The target was the anti-sigma factor antagonist from Victivallis.

Target sequence: MELDFKSENGVTVLTMSGRLDSATSGPAEQKISEELSRGGSWIVLMRDLEYVSSAGLRVFLLMAKRLRAAGGKLALAEPAPGVREVLDISGFSTIFTICGDLNDARTALQ

Starting nanobody, numbered sequentially along its chain: EVQLVESGGGLVQAGGSLRLSCVASGITDSFHFAAWYRQPPGNERDWVATILEEFTFYADSVKGRFTVSRDNAKNTLYLQMNSLEPEDTATYYCWDLDAPIWGQGTLVTVSS

Structure prediction before any mutation:
Amino acid sequence: MELDFKSENGVTVLTMSGRLDSATSGPAEQKISEELSRGGSWIVLMRDLEYVSSAGLRVFLLMAKRLRAAGGKLALAEPAPGVREVLDISGFSTIFTICGDLNDARTALQ
Amino acid sequence: EVQLVESGGGLVQAGGSLRLSCVASGITDSFHFAAWYRQPPGNERDWVATILEEFTFYADSVKGRFTVSRDNAKNTLYLQMNSLEPEDTATYYCWDLDAPIWGQGTLVTVSS
């Protein structure tokens, strides 16, 4: 599981690569929590995210909760078809901004 | 075989309460990522509430009135429905990530 953080103009793009599962979610959450001090709004770029478990989806909820408490927003961008299906049927799309590409996610956060 | 079975529906007066249950069989340690849906008569199935690990979230129409929870020992998902309104009349369904099937649902009828 690899995490890449790039910040510009008050927006952080987190690129997640590999699998976000019960084994990788704890370390990922810890690293993300350290970086949340950047503030602002965040986009999770899911282009290279191959798999997400329930433990992994919990990480996105924690991010959203903490960002909202600090006045920021969270968008999810470019989920793989299988991941997107789970997000849609689970009701996540009513809670998160989910976009088909990164540019749409940037626009939605404005 | 994995199955989800909803129960606890019935006829109740507006302002009343009901507790729905959803039991998973054929699988253990269920409902880490689970949801309740409802289908009003003649309408589409609508999202009601989701539980993801220790987090819960709700549709605006039920927020403050409904509570989703689970009992891991019984492999059961619950929906506590308080302050029921006639608009809550629907067949209620549960959903679980690890058992991606629909059951028959349980009918809730709220009379005015």

Every structure and outcome here was predicted by a model, and none was measured in an experiment.

The first candidate changed the binder's Phe33 to Ile in CDR1 and Glu54 to Leu in CDR2. Its predicted complex was weaker than that of the reference, our best design so far, here the starting nanobody. Phe33 had rested against the target's Leu57, Ser90 and Phe92, and Glu54 had formed a salt bridge with its Arg58. The candidate could not be placed reliably, and neither edit could be blamed alone.

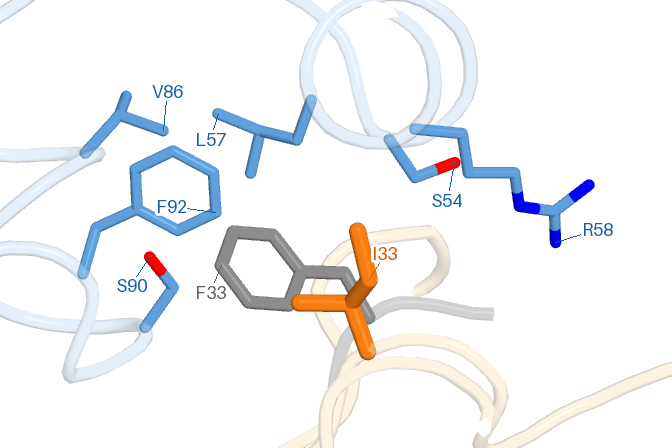
Phe33 to Ile near the target's Leu57, Ser90 and Phe92, with the old side chain gray, the new one orange and target residues blue. These views use one predicted model apiece and draw its polar contacts as dashes; the text counts only contacts that most of the models share.

Next came Leu52 to Ser in CDR2, which the model suggested lowered affinity. Leucine had nestled among the target's Ser54, Leu57, Leu61 and Phe92, whereas serine gave no dependable pose. A small polar side chain probably could not cover that largely hydrophobic patch.

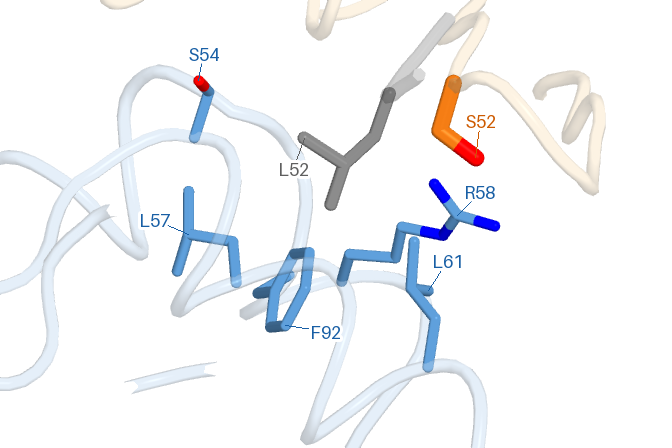
Leu52 to Ser near the target's Ser54, Leu57, Leu61 and Phe92.

Next to the reference, the candidate with Phe57 to Leu, also in CDR2, was predicted to bind about equally well. The ring had reached the target's Leu61, Phe92 and Ile95, and leucine kept only Ile95. The binder's Phe33 also lost the target's Phe92, while its Leu97 gained Ser54. A smaller hydrophobic residue seemed tolerable, but the reference stayed.

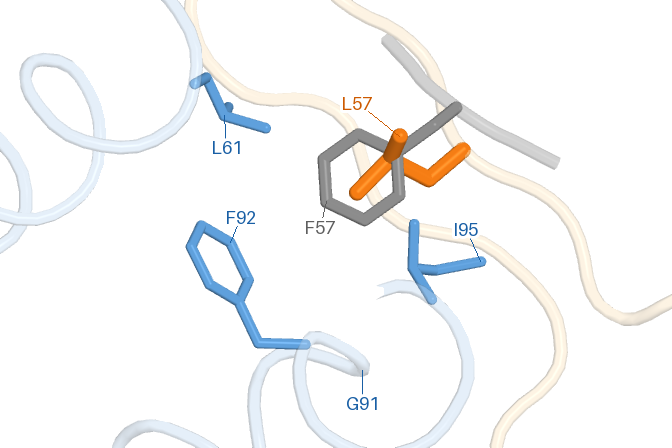
Phe57 to Leu near the target's Leu61, Phe92 and Ile95.

The Phe33 to Tyr form gripped the target less tightly in the model. The packing against the target's Leu57, Ser90 and Phe92 gave way to an uncertain pose. Tyrosine adds only a hydroxyl, which may have lacked room or a polar partner.

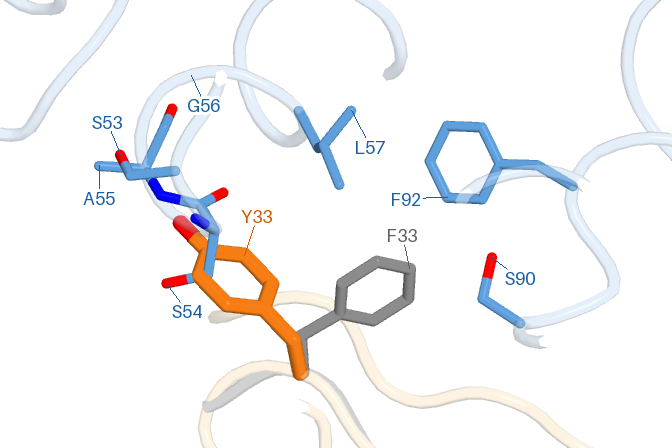
Phe33 to Tyr, laid onto the reference pose, near the target's Leu57, Ser90 and Phe92.

Combining Phe33 to Val with Phe57 to Leu gave a predicted complex about as tight as the reference. Val33 touched the target's Ser54 and Leu57 but fell short of Ser90 and Phe92, and Leu57 of the binder again held only Ile95. The binder's Leu97 gained the target's Ser53 and Ser54, while CDR2 lost some packing on Ser54 and Arg58. Neither ring appeared essential, but neither edit was kept.

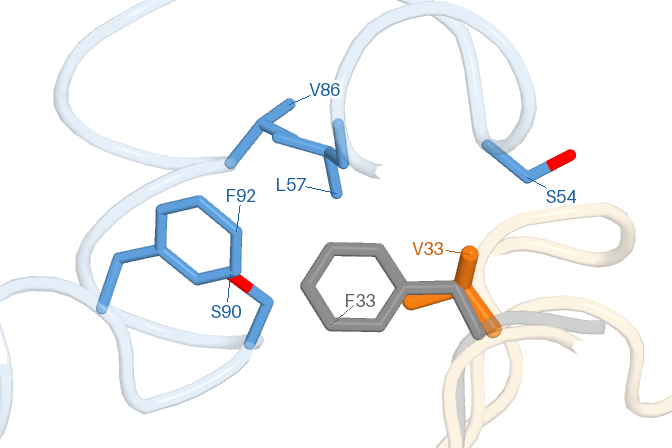
Phe33 to Val near the target's Ser54, Leu57, Ser90 and Phe92.

For Glu54 to Asp, the model left affinity about where it was. The shorter acid lost both the salt bridge and the packing with the target's Arg58, suggesting that this pairing contributed little. The reference kept its glutamate.

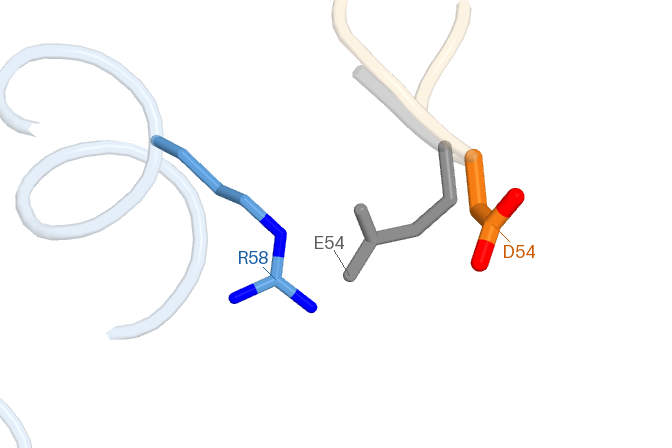
Glu54 to Asp near the target's Arg58.

Compared with the reference, the candidate with Phe55 to Leu in CDR2 was expected to bind worse. The ring had lain across Arg58, Leu61 and Leu62 on a target helix, and leucine yielded no trustworthy pose. A broad aromatic face probably covered both the leucines and the arginine's long side chain better.

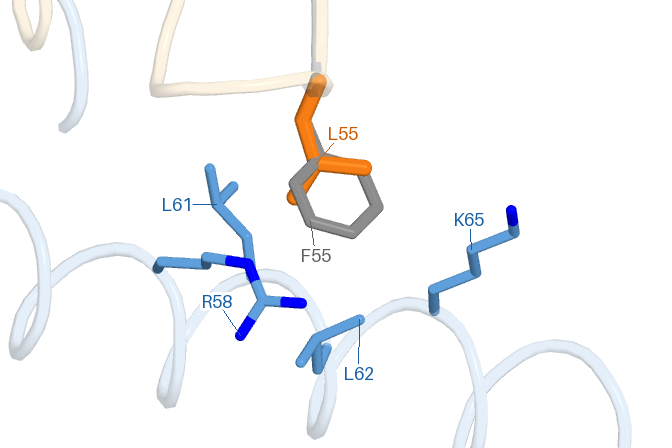
Phe55 to Leu, laid onto the reference pose, near the target's Arg58, Leu61 and Leu62.

The form with Asp98 to Asn in CDR3 was predicted to grip the target more tightly, and it became the reference. The edit removed a negative charge with little change in size. Neither residue touched the target consistently, so contacts did not explain the gain.

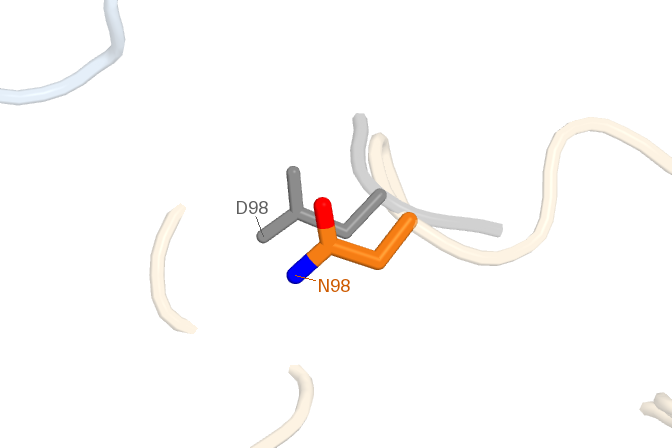
Asp98 to Asn, with no target residue close enough to draw.

On that background, Phe33 to Leu gave a tighter predicted complex and was carried forward too. In the reference, the ring had met the target's Ser54, Leu57, Val86 and Ser90. Leucine kept only Ser90, while the binder's Leu52 gained packing on Arg58. Perhaps a less bulky hydrophobic side chain let its neighbors settle better, though the contacts left this uncertain.

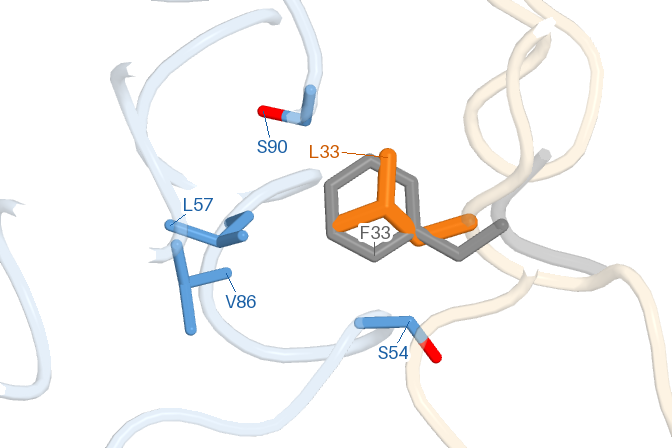
Phe33 to Leu near the target's Ser54, Leu57, Val86 and Ser90.

With Ala99 to Arg in CDR3, the model suggested lower affinity than before. The edit introduced a long, positive side chain, but neither residue made lasting contact with the target, and the cause remained unclear.

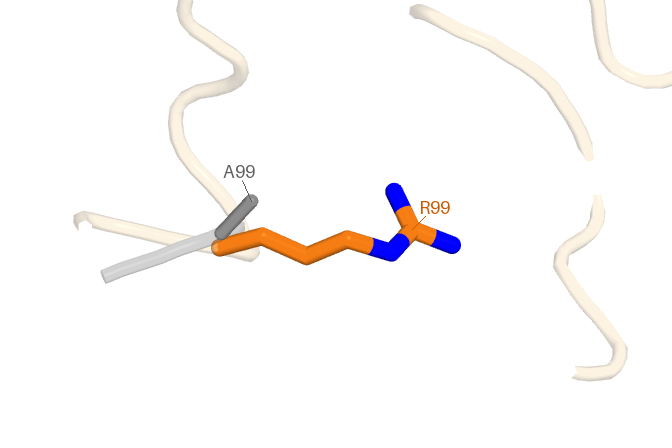
Ala99 to Arg, with no target residue close enough to draw.

Against the reference, the candidate pairing Leu33 to Gly with Leu97 to Thr in CDR3 was predicted to bind worse. Glycine gave up the target's Ser90 and only grazed Ser54. Threonine traded hydrophobic contact with the target's Val86 for packing and a hydrogen bond with Ser54. The new bond may not have repaid the lost hydrophobic surface, though the edits were not tested separately.

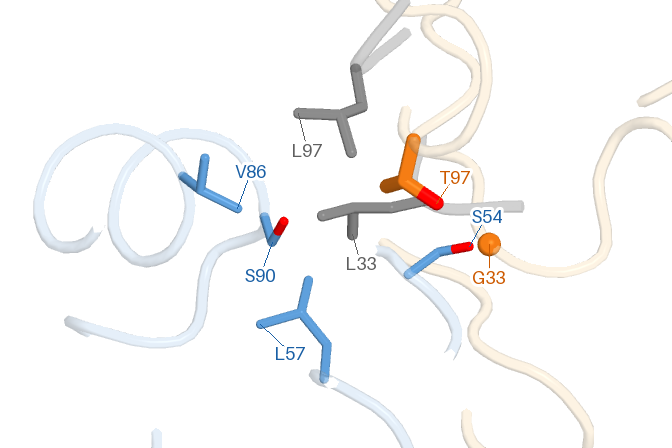
Leu33 to Gly and Leu97 to Thr near the target's Ser54, Val86 and Ser90.

The form carrying Thr50 to Gln and Leu52 to Glu, both in CDR2, gripped far less tightly in the model. Thr50 had hydrogen-bonded to the backbone of the target's Ser90, and Leu52 had packed against its Ser54, Leu57, Arg58 and Phe92. No convincing pose remained. Glutamine may have been too long for that bond, and burying glutamate's charge would be costly, so either edit could have contributed.

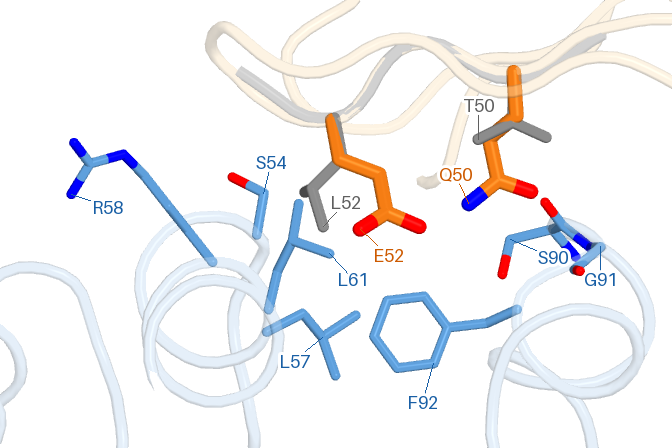
Thr50 to Gln and Leu52 to Glu, laid onto the reference pose, near the target's Leu57, Ser90 and Phe92.

His32 to Asn in CDR1, together with Glu53 to Asp in CDR2, gave a weaker predicted complex. Asn32 lost histidine's faint contact with the target's Ser54. Asp53 formed a salt bridge with Arg58 but gave up glutamate's packing there and its hydrogen bond to Ser54. The binder's Glu54 also lost packing on Arg58, and its Leu97 shifted from Val86 to Ser54. The new bridge apparently did not offset the losses.

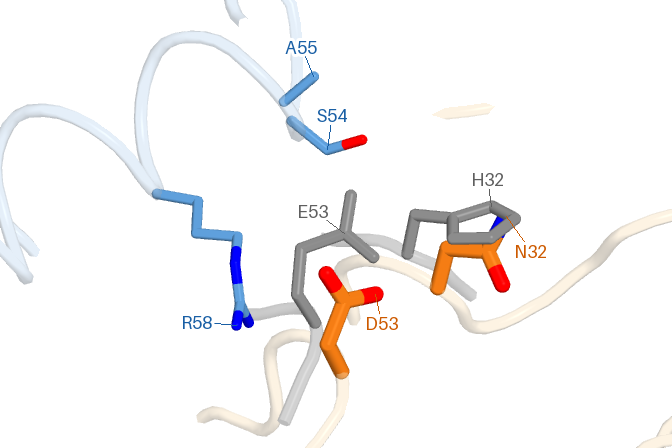
His32 to Asn and Glu53 to Asp near the target's Ser54 and Arg58.

For Leu52 to Asn with Glu54 to Ala, the model suggested far lower affinity. Leucine's packing around the target's Leu57 and Phe92 and glutamate's bridge to Arg58 gave way to an unreliable pose. Since Asp54 had lost that bridge harmlessly and Ser52 alone had hurt, the polar residue at 52 was the likelier cause.

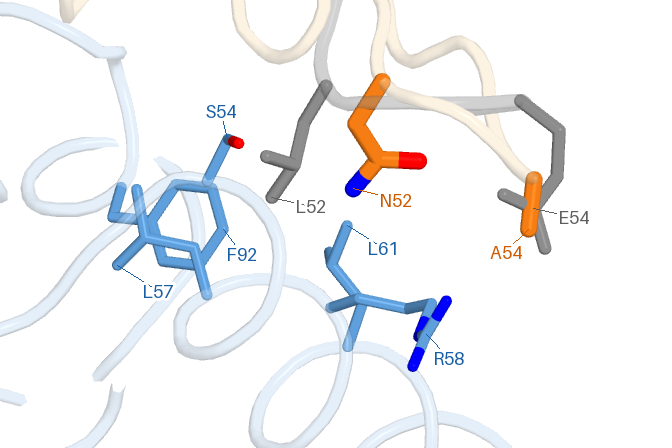
Leu52 to Asn and Glu54 to Ala near the target's Leu57, Arg58 and Phe92.

Next to the reference, the candidate with Leu33 to Phe and Glu53 to Thr was computed to bind worse. The restored ring spread over the target's Ser54, Leu57, Val86, Ser90 and Phe92, while Thr53 still leaned on Arg58 but lost the hydrogen bond to Ser54. Either edit could have mattered, but wider contact at 33 again came without better predicted binding.

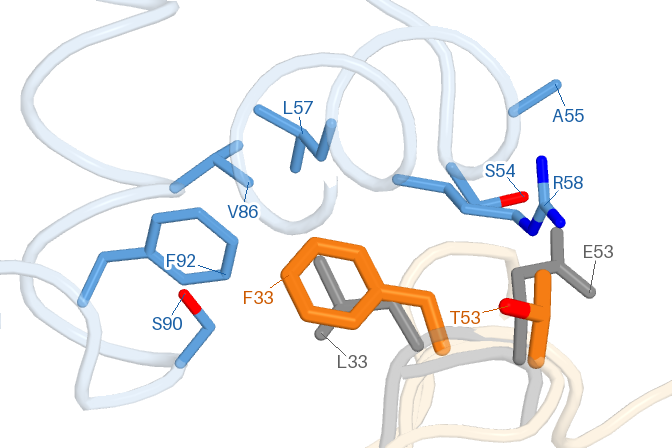
Leu33 to Phe and Glu53 to Thr near the target's Ser54, Arg58, Ser90 and Phe92.

The form with His32 to Asp and Ala34 to Asn, both in CDR1, was predicted to grip far more tightly and became the reference. Where histidine had only brushed the target's Ser54, aspartate hydrogen-bonded to it. The binder's Glu53 exchanged its own bond with Ser54 for a salt bridge with Arg58, perhaps a better division of labor between the acids. Its Leu33 gained the target's Leu57 and its Leu97 gained Ser54, while Glu54 and Trp95 lost packing on Arg58 and Ser90, respectively. Position 34 made no persistent contact before or after, but it could have acted indirectly, so the credit belonged to the pair.

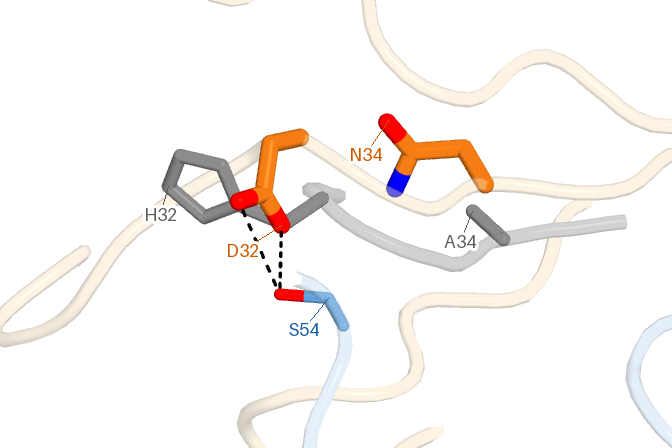
His32 to Asp and Ala34 to Asn near the target's Ser54.

Pro100 to Lys in CDR3 gave a predicted complex about as tight as the reference, and was not kept. Neither residue engaged the target steadily. The binder's Leu97 regained the target's Val86 while its Leu33 lost Leu57, changes that may have balanced.

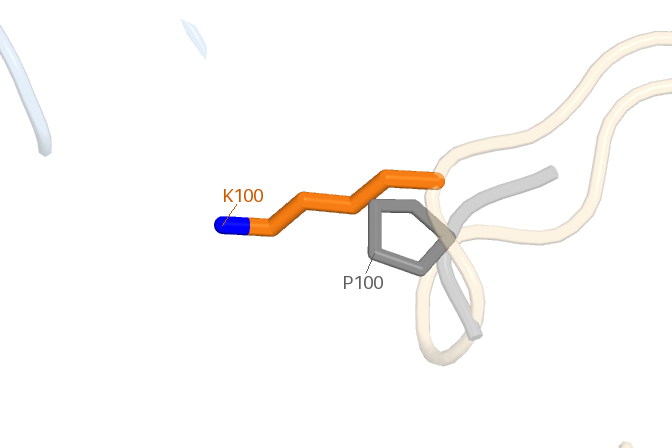
Pro100 to Lys, with no target residue close enough to draw.

The best design overall carried His32 to Asp, Phe33 to Leu, Ala34 to Asn and Asp98 to Asn. It was predicted to bind far better than the start, through a confidently modelled interface.

Final sequence: EVQLVESGGGLVQAGGSLRLSCVASGITDSFDLNAWYRQPPGNERDWVATILEEFTFYADSVKGRFTVSRDNAKNTLYLQMNSLEPEDTATYYCWDLNAPIWGQGTLVTVSS

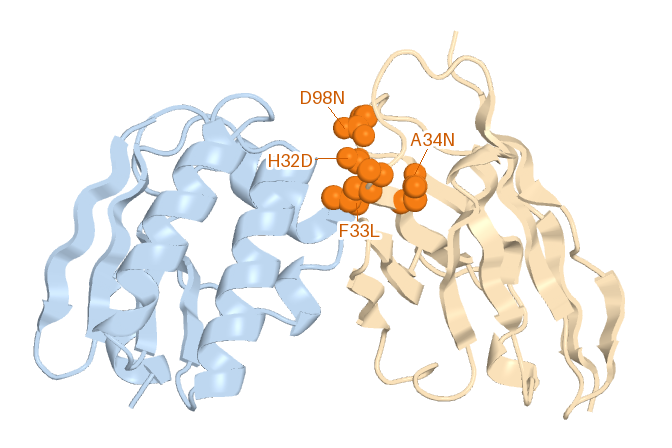
The whole final complex, with the target pale blue, the binder pale orange and side chains that differ from the start as orange spheres.

What the predictions favored against this target was hydrophobic cover for its helical Leu57, Leu61, Leu62, Phe92 and Ile95. On the binder, that meant leucine at 52, an aromatic ring at 55, and phenylalanine or leucine at 57. At 33, leucine outperformed phenylalanine. Thr50 bonded to the backbone of the target's Ser90. The binder's Tyr37, Trp95 and Trp102 surrounded the target's Ile89, with Tyr37 bonding to its backbone, and Trp47 covered Gly91 and Thr94, although these aromatic residues were never varied.

For the target's Ser54 and Arg58, the predictions favored Asp32, introduced alongside Asn34, and Glu53, while the bridge from Glu54 seemed dispensable. They also preferred asparagine to aspartate at 98, for reasons the contacts did not reveal. They argued against polar or charged residues at 52, tyrosine at 33, leucine at 55 and arginine at 99.